Recognition of a beta-hydroxyacyl-ACP dehydratase by an antibody Fv

The surface covered by this binder is a stretch of beta strands and neighbouring loops on a beta-hydroxyacyl-ACP dehydratase from Candidatus Buchananbacteria. It mixes aromatic side chains with acidic and basic ones. Every structure and every effect on binding described here comes from computation, not from experiment.

Target: MPRRTTLDSINESLAEIVPHGSLRFVEEIRNFDLKKRTLKATLKVTKKHCDGHYPGQPIFPGLLSAEALVQAGSVLLYLLKPARYRRKSPVLVTMNGLQFKEAMRPGDLLWLEVKLTRLRWSSAQFMGRIYIYRERKIGREAVSDADRLTAAIIESWSISFLTKTDPKREN

Starting Fv: VH: QVQLVQSGAEVKKPGASVKVSCKASGYVNPFQEINWVRQAPGQGLEWIGWIRLKLPGAKYNEKFKGRVTMTRDTSISTAYMELSRLRSDDTAVYYCATAEHFMGEIDFYWGQGTLVTVSS VL: DIQMTQSPSSLSASVGDRVTITCKASQNVNKYLAWFQQKPGKAPKALIYSATNRQSGVPSRFSGSGSGTDFTLTISSLQPEDFATYYCQQSRSKQWTFGQGTKLEIK

A model of the two together, with the target as the first chain:
């Protein structure tokens, strides 16, 4: 029986790992390294992401891009601690040093880079950056890693682990 | 991590063509370029061009335009560089190389090199 | 096109010496400058990226400085294993342009 890669398996399960419905912004996990505690993911910005923000000038809301990084961090946490992740919900507690450096528009491919910097029994801390790969005015040959733009920086964010409630008892 | 493994050494006669392969493993960024660089005996490094493995895109050094064709096979993550109308001064080691970016850090990966000897 | 000029073309020095190699770009390349070491028969090895940042695993005696058009690689205390040829490389123009190289010989 052919074996699927771990990366393929994670991408097929993203809706379960990040159960946010229409608010899930992490679309594809591109790479991860469990020893370095790093992960790369992508999000393609669409006009729908920018609905109402702003008419005639669609711009992806910066705070939603920060949410995309947080979601990418949750996937990394799932990969590192799957049993804990199944039993507990990560809840955002702090976010420090958030900077938006470029407007994100429909057609932009956002590269989400996250690193887990500290892991405790009850909490975890991350850092992250968002890059844009965008065609420049000088032609299509110019879209490369060297041409990527820094769109956002989060110096750190932390989560706390909250024990999941029993669904049958919540009503 | 990225690893680049190249095809073996080749001996060619003037006027022939050579096609060198570069197989990439661990490659994830679709915009990442595979660069081709050559080095003649006792000489410096000379950039030939780059090609992407997963998305369209290539750029050629004007010096080689018309004699170099870069291609790829995305199903096996392999880039190719073909040099035609070979001359004796095309004798060189041909390298593939790439740069990987992460949060402002850059890691460079080089293939082991492929010696192409052009002799009559 | 951007040209990269290294100085000197060759250099002889003794173990323990401080060695300085310079690289000049014909146009502003900002920080898009790397330094490579190459030993005979081997692929180049990156020492410095983004003009000043040392690659992981590279000894602290190697340092890079400069921005824009003028760049310097410094080896603070030359070791026997540092015998090699050194290249600067710009990448700002979306192509790689190498300097002509500096051959470092140990006396």
């Amino acid at each position: 029986m052919p074996r699927r890669t771990t990366l393929d398996s994670i991408n097929e399960s993203l809706a379960e790992i990040v159960p946010h419905g229409s608010l899930r912004f992490v679309e594809e996990i591109r790479n991860f390294d469990l020893k370095k505690r790093t992960l790369k993911a992508t999000l393609k910005v669409t006009k729908k992401h920018c609905d109402g923000h702003y008419p005639g000038q669609p711009i992806f809301p910066g705070l939603l891009s920060a949410e995309a990084l947080v979601q990418a961090g949750s996937v990394l946490l799932y990969l590192l601690k799957p049993a804990r992740y199944r039993r507990k919900s990560p809840v955002l507690v702090t976010m420090n040093g958030l900077q938006f450096k470029e407007a994100m528009r429909p057609g932009d491919l956002l590269w989400l880079e996250v690193k887990l910097t500290r892991l405790r029994w009850s909490s975890a801390q991350f850092m992250g950056r968002i890059y844009i790969y965008r065609e420049r005015k000088i032609g299509r040959e110019a879209v490369s890693d060297a041409d990527r733009l820094t769109a956002a920086i989060i110096e750190s964010w932390s989560i706390s682990f909250l024990t999941k409630t029993d669904p049958k008892r919540e009503n | 991590q990225v690893q680049l493994v190249q095809s073996g050494a080749e001996v060619k006669k003037p006027g022939a063509s050579v096609k060198v392969s570069c197989k990439a493993s661990g490659y994830v960024n679709p915009f990442q370029e595979i660069n081709w660089v050559r080095q003649a005996p006792g000489q410096g490094l000379e950039w030939i061009g780059w090609i992407r493995l997963k998305l369209p895109g290539a750029k050629y050094n004007e010096k080689f335009k018309g004699r170099v064709t870069m291609t790829r096979d995305t199903s096996i993550s392999t880039a190719y560089m073909e040099l035609s109308r070979l001359r004796s001064d095309d004798t060189a080691v041909y390298y593939c190389a790439t740069a990987e970016h992460f949060m402002g850090e850059i890691d460079f990966y080089w293939g082991q090199g492929t010696l192409v000897t052009v002799s009559s | 096109d951007i040209q990269m000029t290294q100085s000197p073309s060759s250099l002889s020095a003794s173990v323990g010496d401080r060695v300085t190699i310079t690289c000049k770009a014909s146009q502003n390349v900002n920080k898009y400058l790397a330094w490579f070491q190459q030993k005979p028969g081997k692929a180049p090895k990156a020492l410095i990226y983004s003009a000043t940042n040392r690659q992981s695993g590279v000894p602290s005696r190697f340092s890079g400085s400069g921005s824009g058009t003028d760049f310097t690689l410094t080896i603070s205390s030359l070791q026997p294993e540092d015998f090699a040829t050194y290249y600067c490389q710009q990448s700002r123009s979306k192509q790689w342009t190498f300097g002509q190289g500096t051959k470092l010989e140990i006396k």

Numbering runs sequentially along each chain, without an antibody scheme. Binder residues are marked VH or VL, and unmarked residues belong to the target.

At the outset, the third heavy-chain loop, CDR-H3, lays VH F102 and VH M103 against the strands, while VH E100 forms a salt bridge with K40. CDR-H1 meets W111 and Y133, and VL K94 pairs with D147. Each step alters the template, meaning the best design so far.

1. When VH F31K is introduced into the template, predicted binding holds steady. The phenylalanine in CDR-H1 rests on L109 and Y133, whereas the lysine keeps only Y133, probably through its hydrocarbon stem. The binder shifts, and VH H101 trades contact with R148 for a hydrogen bond to D145. Gains and losses appear to cancel, and the change is not kept.

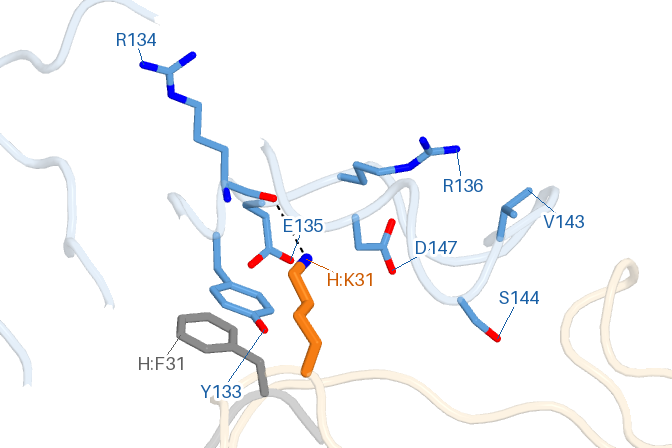
VH F31K is shown near Y133, S144 and D147, with the old side chain gray, the new one orange and target residues blue. Dashes in these pictures mark polar contacts in a single prediction; the description keeps to bonds found in a majority of the models.

2. Our model estimates that VH M103F greatly diminishes binding. The methionine lies against E113, V114, K115, M127, G128 and R129, with backbone hydrogen bonds to E113 and R129. The variant cannot be placed reliably on the target. A flexible, unbranched chain plausibly fits this site in a way that a rigid ring cannot, and the methionine stays.

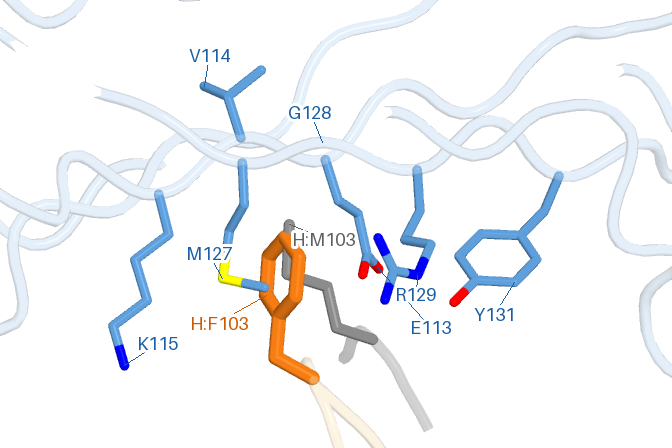
VH M103F is shown with E113, K115, M127 and R129.

3. VH R52D, VH F102Q and VL K94W: predicted binding deteriorates sharply versus the template. Beforehand, VH R52 only grazes S144, VH F102 sits against T38, K40 and E113, and VL K94 bridges to D147. The variant has no dependable pose and is discarded. Losing either the ring or the salt bridge could be costly, but their effects cannot be separated.

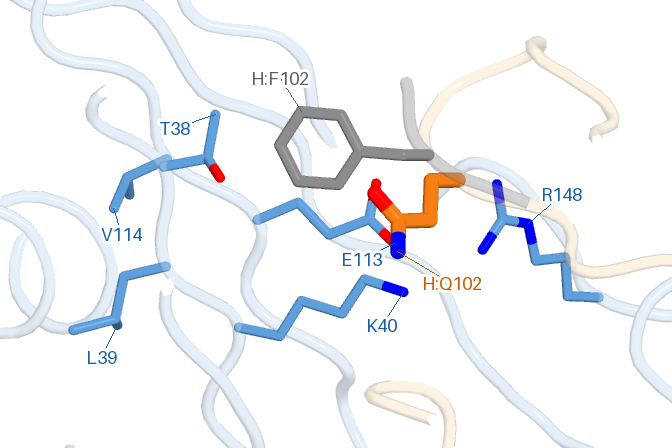
VH F102Q, laid onto the template's pose, is shown with T38, K40 and E113.

4. The combination of VH Q32R, VH E100Y and VH F102E, compared with the template, is predicted to reduce affinity severely. VH Q32 has no stable contact to lose, but tyrosine cannot reproduce the salt bridge from VH E100 to K40, and the new glutamate would bring a like charge toward E113. With no trustworthy pose, these remain inferences. The template stands.

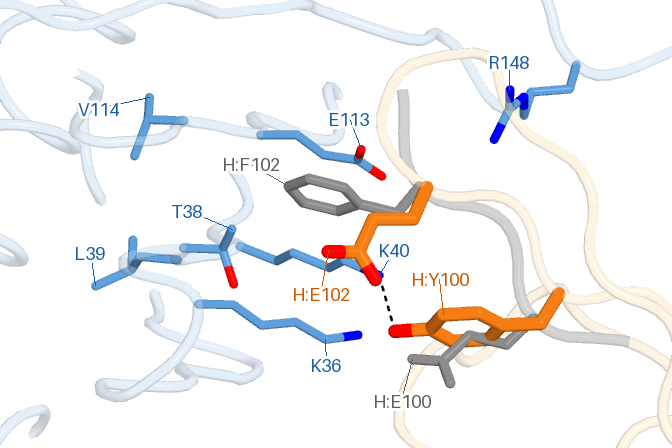
VH F102E and VH E100Y are shown with K36, T38, K40 and E113.

5. Following VH N29T, VH F31L and VH F102Y, the modelled complex shows greatly impaired binding. In the template, VH N29 touches W111 and VH F31 touches L109 and Y133. Tyrosine preserves the ring of VH F102, but its hydroxyl may be hard to accommodate near T38, K40 and E113. The variant's placement is uncertain, so the CDR-H1 changes could equally be responsible. None is retained.

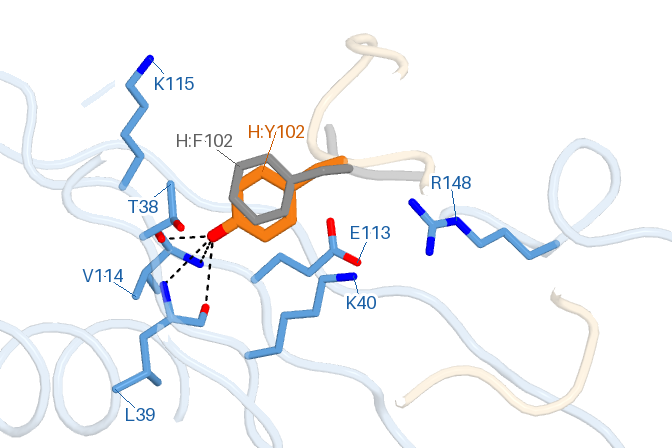
VH F102Y is shown with T38, K40, E113 and K115.

6. When VH E33R, VH K59Y and VH M103V enter the template, computed binding declines steeply. Neither VH E33 nor VH K59 contacts the target consistently, so suspicion falls on the valine, which is short and branched and may not span the methionine's site between E113 and R129. No reliable pose is available to confirm this, and the set is dropped.

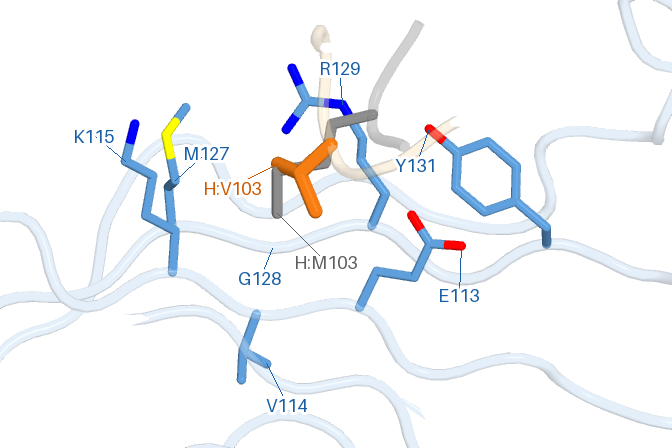
VH M103V is shown with E113, M127, G128 and R129.

7. Our model estimates that VH P30V, VH K59W and VH F102K together weaken binding greatly. VH K59 has no lasting partner, but the proline rests on W111 and may help shape CDR-H1. Lysine in place of VH F102 would remove a flat surface and put positive charge beside K40. The variant finds no convincing placement, and the template is unchanged.

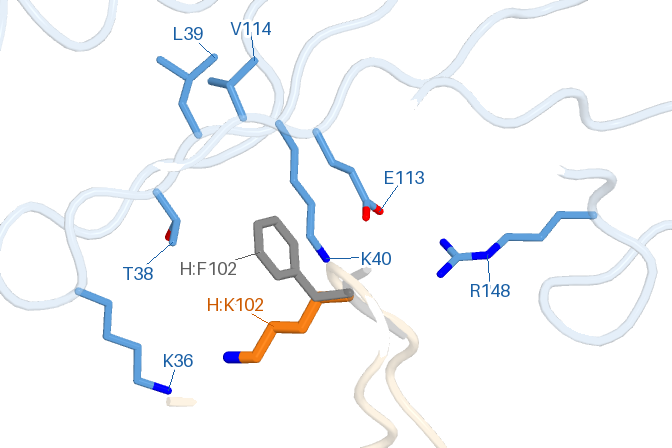
VH F102K, laid onto the template's pose, is shown with T38, K40 and E113.

8. VH F102H: predicted binding falls far below that of the template. This change alone leaves the binder without a credible pose, and it is rejected. Histidine is aromatic but smaller and more polar than phenylalanine, which suggests that the carbon portions of T38, K40 and E113 need a nonpolar ring against them. The earlier replacements at this position, all more polar, fit that reading.

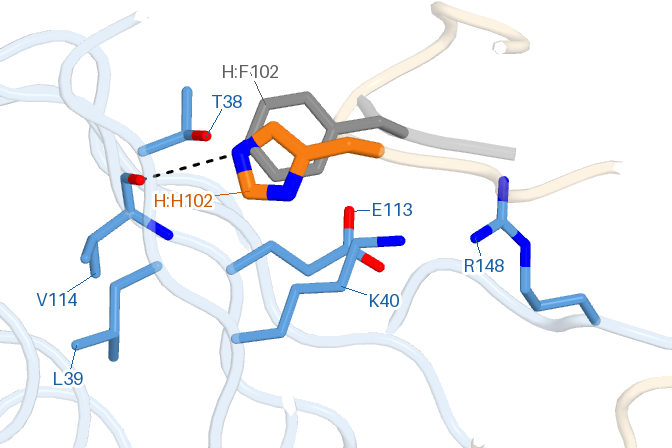
VH F102H is shown with T38, K40, E113 and V114.

9. VH G104D, compared with the template, is predicted to enhance affinity greatly. Its own contacts do not explain why, since glycine and aspartate alike only brush R129 and Y131. The binder shifts, however: VH N29 reaches Y133, VH F102 reaches K115, and VH M103 gains a backbone hydrogen bond to Y131. Replacing a flexible glycine may steady CDR-H3 in a better-fitting shape. This variant becomes the template.

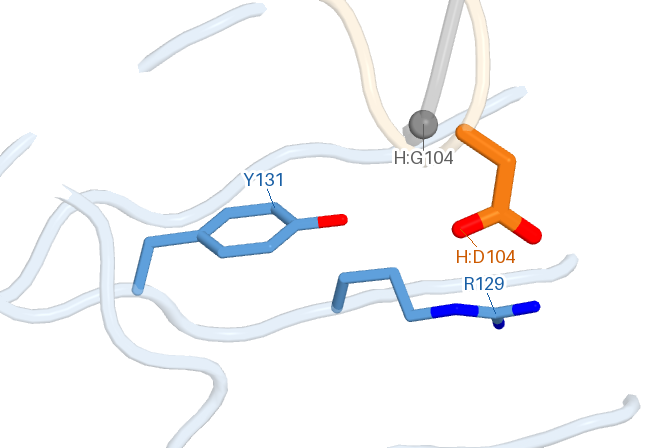
VH G104D is shown with R129 and Y131.

10. Following VH F31K, VH E33R and VH H101Y, the modelled complex shows improved binding. VH E33 holds a negative charge close to D147, whereas the arginine forms salt bridges with D145 and D147. VH K31 keeps Y133 and adds D147. VH Y101 retains a backbone hydrogen bond to K40 while its packing moves from R148 to D145 and A146. Elsewhere, VH V28 takes over from VH N29 on W111, and the hydrogen bond to Y131 is lost. Turning repulsion into attraction is a likely contributor, though no change is isolated here. All three are carried forward.

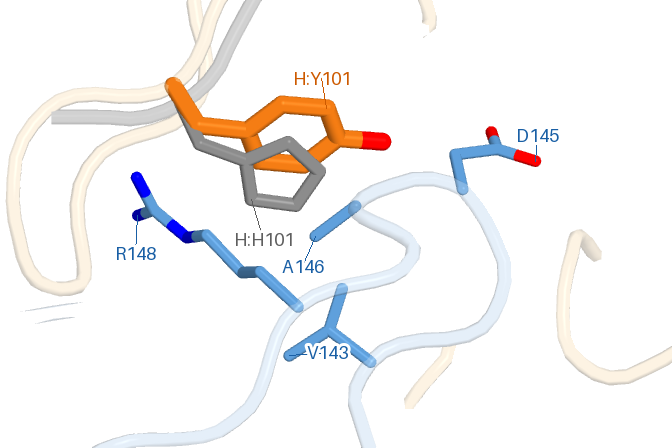
VH H101Y is shown with D145, A146 and R148.

11. When VH R33P is introduced into the new template, predicted binding declines. Proline touches A142 but offers no charge to D145 or D147. As the binder shifts, D147 also loses its contact with VH K31 and its salt bridge with VH R52. This supports a role for positive charge opposite the acidic loop, although proline may also distort the backbone. The arginine stays.

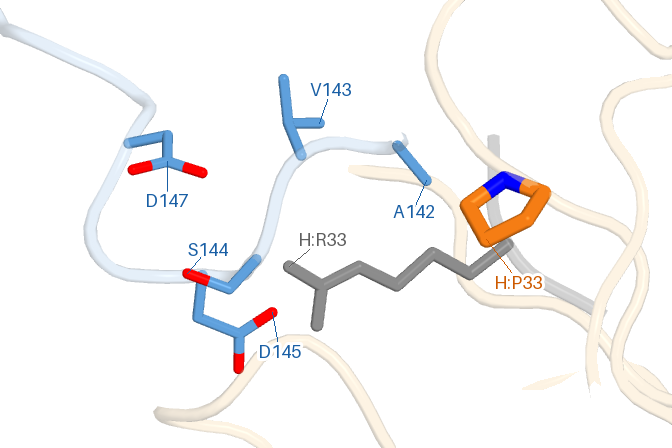
VH R33P is shown with A142, D145 and D147.

12. Our model estimates that VH V28L, VH N29P and VH K31Y diminish binding. The tyrosine lies against W111 and Y133 and hydrogen-bonds to the latter, but gives up D147. Leucine loses the valine's hold on R30, N31 and W111, and proline leaves Y133 to skim K40 and W111. In the shifted pose, these losses seem to outweigh new contacts from VH Y27 to R30 and N31. The changes are set aside.

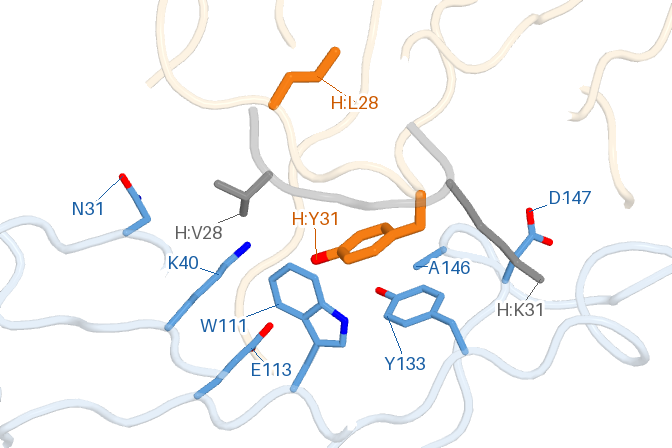
VH K31Y and VH V28L are shown with N31, W111, Y133 and D147.

13. VL Y32W: computed binding holds about level with the template. The tyrosine in CDR-L1 leans on E141, while the larger tryptophan meets S144 and VL R92 picks up A142. This looks like an even exchange of peripheral contacts, and it is not adopted.

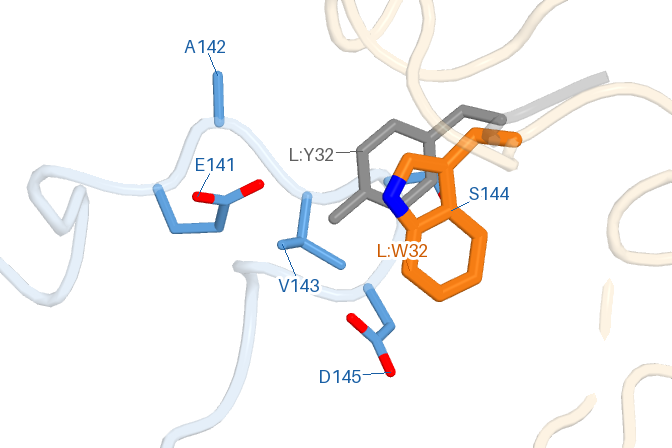
VL Y32W is shown with E141, A142 and S144.

14. VL R92H, compared with the template, is predicted to preserve affinity. The arginine in CDR-L3 scarcely reaches E141 and the histidine makes no persistent contact, so there is probably little to lose. The template remains as it is.

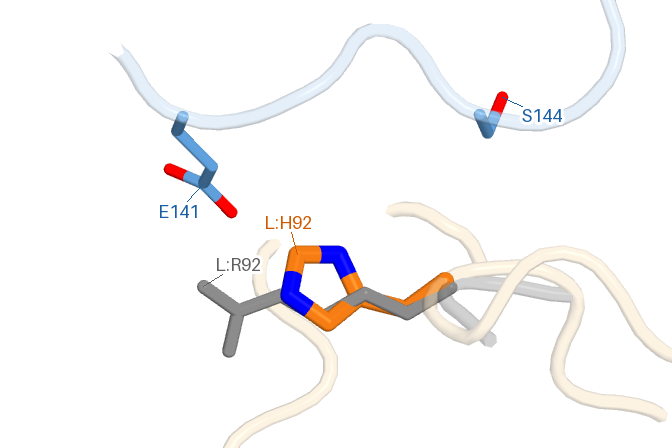
VL R92H is shown with E141 and S144.

The best design is that of step 10, carrying VH F31K, VH E33R, VH H101Y and VH G104D. Its interface is modelled with confidence, and it is predicted to bind far better than the starting Fv.

Final Fv: VH: QVQLVQSGAEVKKPGASVKVSCKASGYVNPKQRINWVRQAPGQGLEWIGWIRLKLPGAKYNEKFKGRVTMTRDTSISTAYMELSRLRSDDTAVYYCATAEYFMDEIDFYWGQGTLVTVSS VL: DIQMTQSPSSLSASVGDRVTITCKASQNVNKYLAWFQQKPGKAPKALIYSATNRQSGVPSRFSGSGSGTDFTLTISSLQPEDFATYYCQQSRSKQWTFGQGTKLEIK

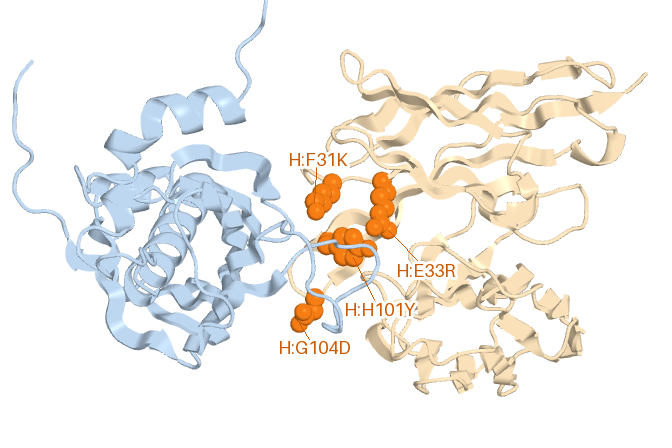
The whole final complex is shown with the target pale blue, the binder pale orange and the side chains that differ from the start as orange spheres.

For this target, the predictions favor a CDR-H3 anchored on the strands by a nonpolar ring at VH 102 and a slender, flexible methionine at VH 103, followed by aspartate rather than glycine at VH 104. Complementary charges surround this anchor: VH E100, VH E105 and VH D107 pair with K40, K115 and K36 respectively, while VH R33 and VH R52 face the acidic loop bearing D145 and D147, where VH Y101 also rests. VH V28 through VH K31 cover W111 and Y133, and the changes tried at VL 32 and VL 92 matter little. The predictions argue against polar replacements at VH 102, a ring or possibly a branched chain at VH 103, wholesale remodelling of the CDR-H1 contacts, and giving up the arginine opposite the acidic loop.